The target is an Impact N-terminal domain-containing protein from Actinomycetes.

Target sequence: MVMSSYLTIARDGEAEIEVKRSRFLCTLERVDGEAEARAAVEQLRKVHWDARHHCSAFRIHDGTVERSSDDGEPAGTAGAPMLEVLRGAGVSDVVAVVTRWFGGTLLGAGGLVRAYGDAVRAALDEAGTLRRSLVREHLLALDHADAGRIESELRSRGIAVLDTTYAAGVRLTLGVTPADEPRLAALLAELTGGTAETQVVGERWVDSLTP

Starting minibinder: MPRRFRFEFDSADPDERGRLEYASYRFYLDDDDEDDYIRVRYRARPDESDEEFLRRMERAAEDYFDYLREYYGR

The predicted pose of the binder on its target:
Amino acid sequence: MVMSSYLTIARDGEAEIEVKRSRFLCTLERVDGEAEARAAVEQLRKVHWDARHHCSAFRIHDGTVERSSDDGEPAGTAGAPMLEVLRGAGVSDVVAVVTRWFGGTLLGAGGLVRAYGDAVRAALDEAGTLRRSLVREHLLALDHADAGRIESELRSRGIAVLDTTYAAGVRLTLGVTPADEPRLAALLAELTGGTAETQVVGERWVDSLTP
Amino acid sequence: MPRRFRFEFDSADPDERGRLEYASYRFYLDDDDEDDYIRVRYRARPDESDEEFLRRMERAAEDYFDYLREYYGR
Repeated sequence: MVMSSYLTIARDGEAEIEVKRSRFLCTLERVDGEAEARAAVEQLRKVHWDARHHCSAFRIHDGTVERSSDDGEPAGTAGAPMLEVLRGAGVSDVVAVVTRWFGGTLLGAGGLVRAYGDAVRAALDEAGTLRRSLVREHLLALDHADAGRIESELRSRGIAVLDTTYAAGVRLTLGVTPADEPRLAALLAELTGGTAETQVVGERWVDSLTP
Repeated sequence: MPRRFRFEFDSADPDERGRLEYASYRFYLDDDDEDDYIRVRYRARPDESDEEFLRRMERAAEDYFDYLREYYGR
């Protein structure tokens, strides 16, 4: 089975939990790669300079790259539980950073494992998730006279119109999953009387095309 | 002995102009121990009304509650 979609966070998010007076602020950011994830960690370290720990976990490319850091917490008590929550939720292209301020009460290793995981989960619930899908980019050339009607009908039928370029004619870049390519072909045959064809010119990942 | 979980709205904290800035919930991991809880604080978004914020947070809290019951109830 070919992977054609994956989950990520719907938006950047945050939540703070308090456990035995210690505060754990989790910040989630959508990232496209490892460099971006590491930059997010360093930026939050600067923003929250008064905290002793900025623990992190990230998953990229549907889990092909996974990293975590305990950032001065006991080994295995912060980054790993954070990563497990991201993995259990099935999200990728995301970095989680948990900033901790000590509250005067020791939590123990088990308490830290739970608190770090719980903070990431709270932030995930706040941020929400969405599905991204791999679409093929179909180039469609239309006369100006027909373009508005055809574009409007394509949108009403749930076809993603990724770009529109106006010149001598109108060029639409349509995004469809491979599974929906037959439906696009049939719809274009209906709308153009069988005269229009598309050219696949690329592919990209897009946020959910339908509810 | 099975745990008895519950959660409750804790507070809504306005900014200086009276618009909600934060909302908090408490999640009790064992109903018999009032001191065994997790307090979660959520921040409002710039474009949210108070009503939209509180509705969004109630849904987030319900999802978080389901997670806690599954994780700690095993």

All structures and binding effects described here were computed, and none should be taken as an experimental measurement.

## Round 1: Tyr67→His and Leu68→Asp

On the binder's helix, Tyr67 hydrogen-bonded to target Asp118 and lay against Arg121, while its neighbour Leu68 only grazed that aspartate. The predictions suggested that the double variant may well bind less tightly than the starting design, which remained the incumbent.

The complex could not be modelled reliably, so the new contacts were unknown. Repulsion between the added aspartate and target Asp118 was one possible cause.

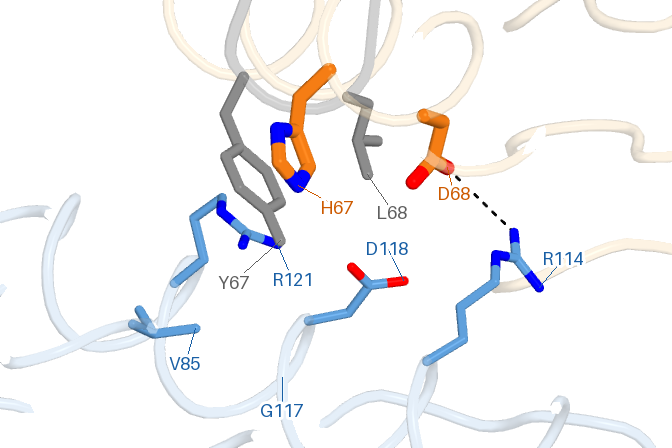
Tyr67→His and Leu68→Asp near target Arg114, Asp118 and Arg121, with old side chains gray, new ones orange and target residues blue. In every panel, a dashed line is a polar contact in that particular model; the description keeps to bonds found in a majority of the models.

## Round 2: Ser11→Gly

Ser11, in the binder's first strand, made no lasting contact with the target. When Ser11→Gly was applied, predicted binding went up sharply, and the variant became the incumbent.

Glycine made no lasting contact either, and binder Arg39 lost its salt bridge to target Glu18. The contacts did not explain the gain, which may have come through the binder's own fold.

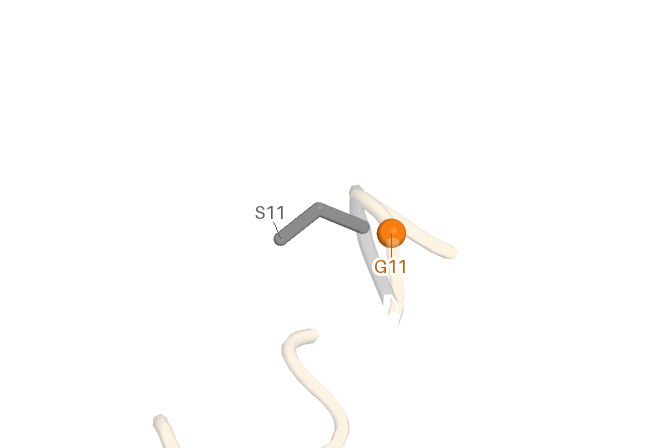
Ser11→Gly, with no target residue near enough to be drawn.

## Round 3: Tyr72→Trp

Tyr72, on the binder's helix, rested against target Arg114 and Asp118 and hydrogen-bonded to the latter. With Tyr72→Trp in place, predicted binding fell, so the tyrosine stayed.

Tryptophan kept those interactions, but binder Tyr71 lost contact with target Arg114. The larger ring may have fitted this end of the interface less comfortably.

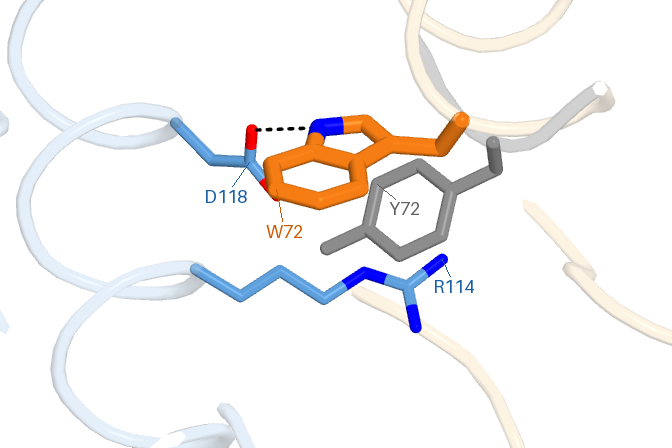
Tyr72→Trp beside target Arg114 and Asp118.

## Round 4: Ile38→Arg and Met57→Tyr

Ile38, in the binder's third strand, touched target Ile17, Val19 and Asp118, and Met57 on the binder's helix touched target Glu126. In a word, the prediction for this pair was worse, and by a wide margin. The incumbent stood.

Arg38 formed a salt bridge with target Asp118, but left Ile17 and came close to the positive Arg114. Binder Tyr57 found no steady partner. Putting a charge on a hydrophobic patch probably cost more than the bridge returned, though either edit could have contributed.

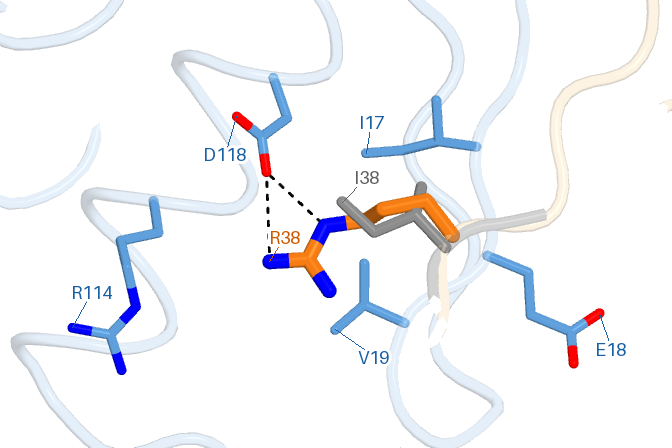
Ile38→Arg among target Ile17, Val19, Arg114 and Asp118.

## Round 5: Met57→Ile and Tyr64→Phe

Binder Met57 leaned on target Glu126. Tyr64, midway along the binder's helix, sat against target Asp118, Arg121 and Ala122, with a hydrogen bond to the Asp118 backbone and another from its own backbone to Asp125. The binder with both edits was expected to bind more avidly than the incumbent, and replaced it.

Phe64 kept the packing and the bond to target Asp125, giving up the one to Asp118. Ile57 had no steady target contact, and binder Tyr71 slipped off target Arg114. The site may prefer a plain aromatic ring to one whose hydroxyl must shed water, but neither edit was tested alone.

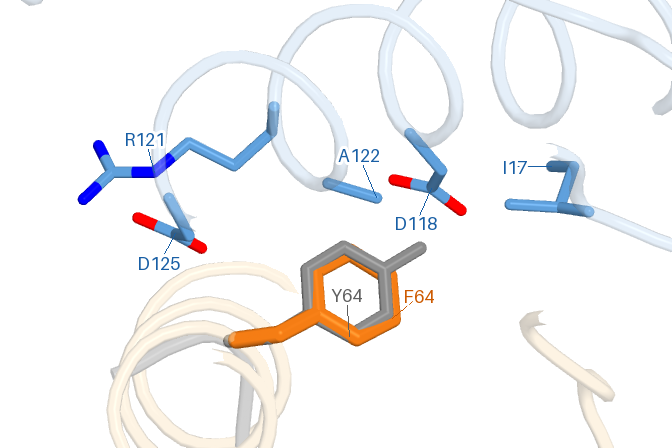
Tyr64→Phe against target Asp118, Arg121, Ala122 and Asp125.

## Round 6: Ile38→Leu and Tyr42→Phe

In the binder's third strand, Ile38 covered target Ile17 and Val19, and Tyr42 met target Ala15 and Glu126. The variant was predicted to bind less avidly than the incumbent and was dropped.

Phe42 retained both of tyrosine's contacts, whereas Leu38 reached only target Ile17. That pointed tentatively to position 38, where isoleucine's branch near the backbone suits a strand and may help span both hydrophobic partners.

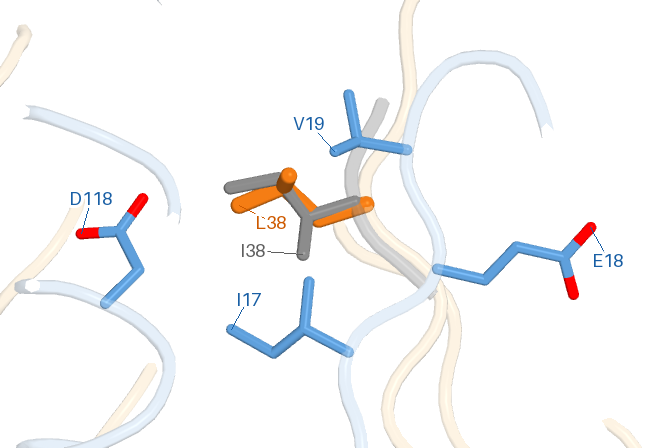
Ile38→Leu beside target Ile17 and Val19.

## Round 7: Ala60→Arg and Tyr67→Phe

On the binder's helix, Ala60 only brushed target Asp125 and Glu126, while Tyr67 lay on target Asp118 and Arg121 and hydrogen-bonded to the aspartate. As modelled, this variant may well bind far less tightly than the incumbent, so neither edit was kept.

Arg60 bonded to the backbone of target Asp125 and formed a salt bridge with Glu126, but binder Arg45 lost its own bridge to that glutamate. Phe67 touched only target Arg121. The pair seemingly traded one salt bridge for another while sacrificing a useful hydroxyl.

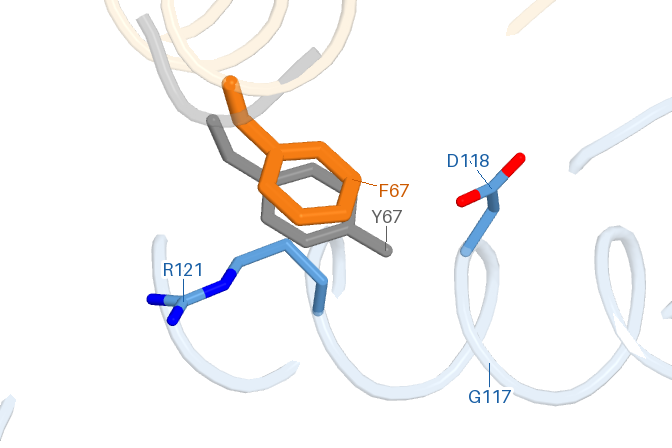
Tyr67→Phe near target Gly117, Asp118 and Arg121.

## Round 8: Arg39→Met and Phe64→Ile

Binder Arg39 paired backbone to backbone with target Glu18, and binder Phe64 nestled against target Asp118, Arg121 and Ala122. When both edits were applied, computed binding went down steeply, leaving the incumbent in place.

Met39 preserved the strand pairing and added packing against target Glu18. Ile64 lost contact with target Asp118, and touched Asp125 without the former hydrogen bond. Binder Ile38, Tyr42 and Arg45 also lost interactions. A short, branched side chain was probably a poor substitute for the ring, although the methionine could not be cleared.

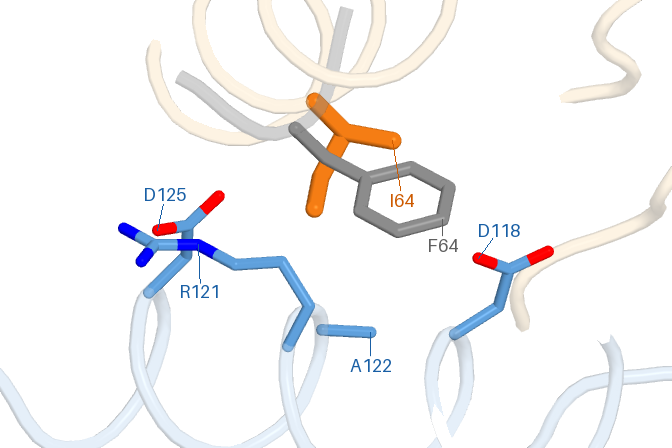
Phe64→Ile with target Asp118, Arg121, Ala122 and Asp125.

## Round 9: Phe64→Asn and Tyr72→Asp

Both binder rings lay along the target's helix, Phe64 on Asp118, Arg121 and Ala122, and Tyr72 on Arg114 and Asp118. With the two edits in place, predicted binding fell a long way, and they were discarded.

Asn64 hydrogen-bonded to target Asp118, and Asp72 formed a salt bridge with target Arg114, but the rings' packing vanished and contacts along the binder's third strand shifted. Polar links, which compete with water, apparently could not replace the broad aromatic surfaces.

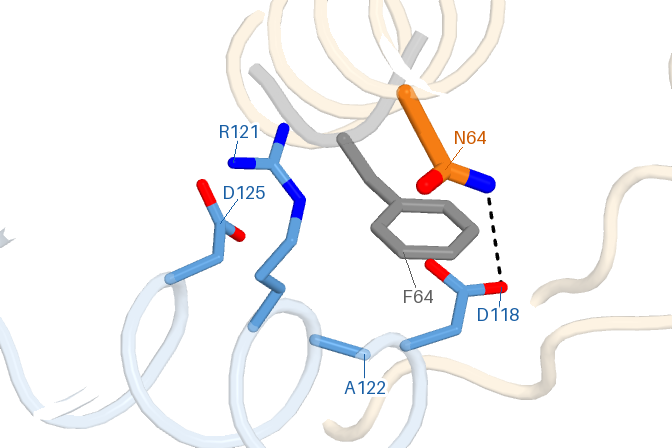
Phe64→Asn facing target Asp118, Arg121, Ala122 and Asp125.

## Round 10: Tyr67→Arg and Leu68→Tyr

Binder Tyr67 hydrogen-bonded to target Asp118 and rested on Arg121, while binder Leu68 scarcely reached the aspartate. Summed up briefly, the predicted result was much worse, and the incumbent stayed.

Arg67 turned to a salt bridge with target Asp125, which binder Asp63 no longer touched. Tyr68 hydrogen-bonded to target Arg114 and lay against Asp118. A tyrosine one position along seemed unable to make up for the one removed.

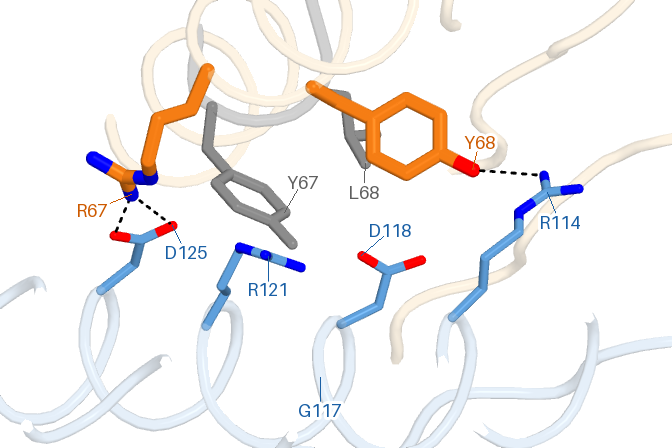
Tyr67→Arg and Leu68→Tyr near target Arg114, Asp118, Arg121 and Asp125.

## Round 11: Arg39→Glu and Phe64→Tyr

Binder Arg39 shared a backbone hydrogen bond with target Glu18, and binder Phe64 covered target Asp118, Arg121 and Ala122. The binder with these edits was expected to bind far less avidly than the incumbent and was set aside.

Glu39 kept the backbone bond, but binder Arg41 lost its packing and salt bridge with target Glu16. Tyr64 no longer touched target Asp118. Since earlier incumbents had tolerated this tyrosine, an added negative charge beside the target's acidic strand plausibly accounted for part of the drop.

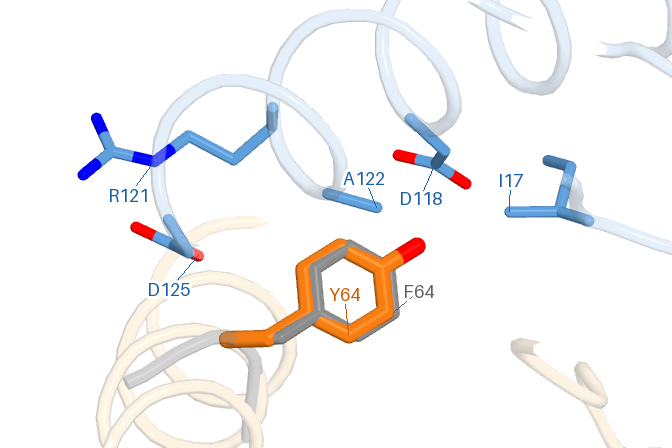
Phe64→Tyr among target Ile17, Asp118, Arg121, Ala122 and Asp125.

## Round 12: Tyr42→His and Tyr67→Glu

Binder Tyr42 spanned Ala15 on the target's strand and Glu126 on its helix, while binder Tyr67 engaged target Asp118 and Arg121. In the predictions, the variant was likely to bind much less avidly than the incumbent, so it went no further.

His42 exchanged the packing for a hydrogen bond to target Glu126, and Glu67 sat near the similarly charged target Asp125. Binder Phe64 also came off target Asp118. Reduced packing and charge repulsion probably both played a part.

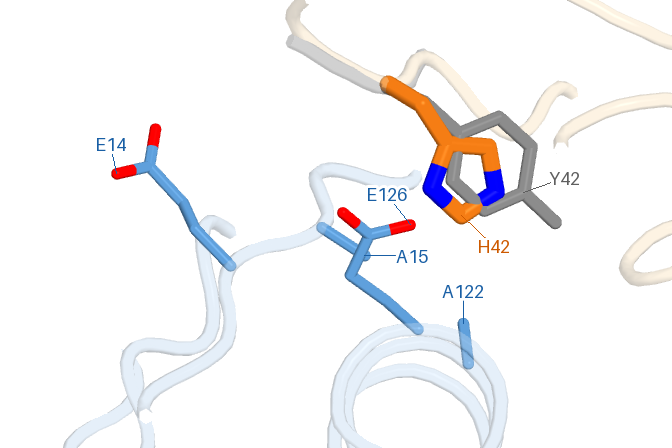
Tyr42→His with target Glu14, Ala15, Ala122 and Glu126.

## Round 13: Ala60→Tyr and Tyr67→Asn

Binder Ala60 lay just within reach of target Asp125 and Glu126, and binder Tyr67 held target Asp118 and Arg121. By the computed result, this variant may well bind far less tightly than the incumbent, which was retained.

Tyr60 packed against both nearby acids, but Asn67 lost target Asp118 and hardly reached Arg121. Binder Arg41 also lost its salt bridge to target Glu16. Asparagine was probably too short to stand in for tyrosine, and the effect of the bulk at position 60 could not be separated out.

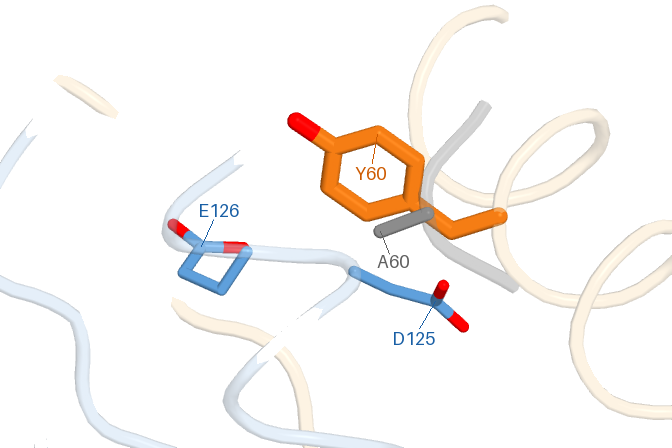
Ala60→Tyr beside target Asp125 and Glu126.

## Round 14: Glu34→Pro and Ala60→Val

Glu34, in a binder loop, had no lasting target contact, and binder Ala60 only skimmed target Asp125 and Glu126. When these edits were applied, predicted binding went up, making the variant the new incumbent.

Val60 settled against both acids, and binder Asp63 no longer held its charge close to target Asp125. Pro34 still lacked a target partner. Valine may have filled a small gap, while proline may have stiffened the loop, and either could have supplied the gain.

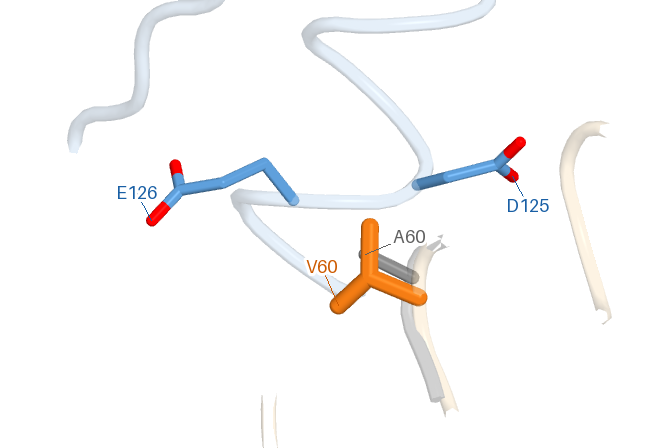
Ala60→Val beside target Asp125 and Glu126.

## Round 15: Asp63→Lys and Leu68→Gln

On the binder's helix, Asp63 rested against target Asp125, and Leu68 made only glancing contact with target Asp118. With both edits in place, modelled binding stayed about level, and the incumbent was kept.

Lys63 touched target Asp125 without forming a salt bridge. Gln68 hydrogen-bonded to target Arg114 and Asp118, but binder Tyr67 lost its hold on that aspartate. The gains and losses may simply have cancelled.

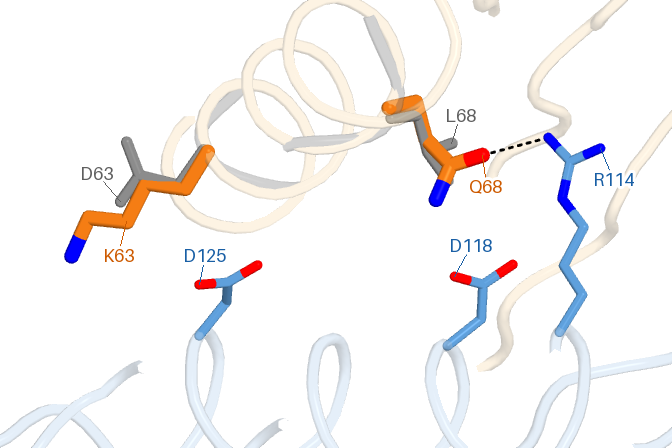
Leu68→Gln and Asp63→Lys near target Arg114, Asp118 and Asp125.

## Round 16: Phe64→Asp and Tyr72→Asp

Binder Phe64 lay on target Asp118, Arg121 and Ala122, and binder Tyr72 on target Arg114 and Asp118. Put briefly, the prediction was far worse, and the incumbent stood.

No dependable model of the complex emerged. The likely reason was that two packing rings had given way to short acids near the negative target Asp118.

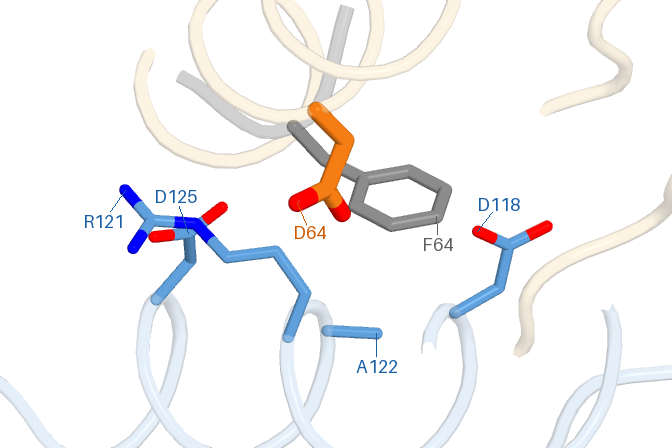
Phe64→Asp with target Asp118, Arg121, Ala122 and Asp125.

## What this target wants from a binder

The best design came from round 14 and carried Ser11→Gly, Glu34→Pro, Met57→Ile, Ala60→Val and Tyr64→Phe. It was predicted to bind far better than the starting design, with a confidently modelled interface.

Final sequence: MPRRFRFEFDGADPDERGRLEYASYRFYLDDDDPDDYIRVRYRARPDESDEEFLRRIERVAEDFFDYLREYYGR

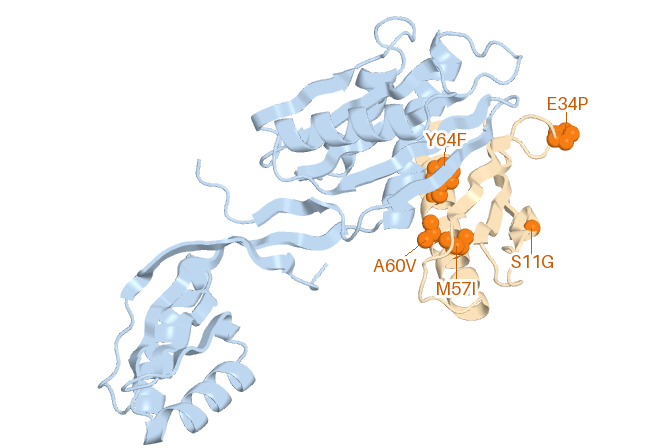
The whole final complex, with the target pale blue, the binder pale orange and side chains that differ from the start as orange spheres.

The predictions favored a binder strand that paired with the target's strand at Glu16 and Glu18. Binder Ile38 and Val40 supplied branched hydrophobic side chains over target Ile17, with Ile38 also reaching Val19, and binder Tyr42 laid a ring across target Ala15 and Glu126. Around them, binder Arg41 formed a salt bridge with target Glu16, Arg43 with Glu14, and Arg45 and Arg56 with Glu126, though these arginines were never edited.

Along the target's helix, the predictions favored three binder aromatics: Phe64 for packing, and Tyr67 and Tyr72 for both packing and hydrogen bonds to target Asp118. Every replacement of Tyr67 fared worse, although each came with a second edit. A compact valine was favored at binder position 60, together with Pro34, while Gly11 helped without any steady target contact.

The predictions argued against variants with a charge at binder position 38, added acids facing the target's own acids, a bulkier ring at 72, or short polar side chains in place of the aromatics. New salt bridges repeatedly failed to make up for lost packing.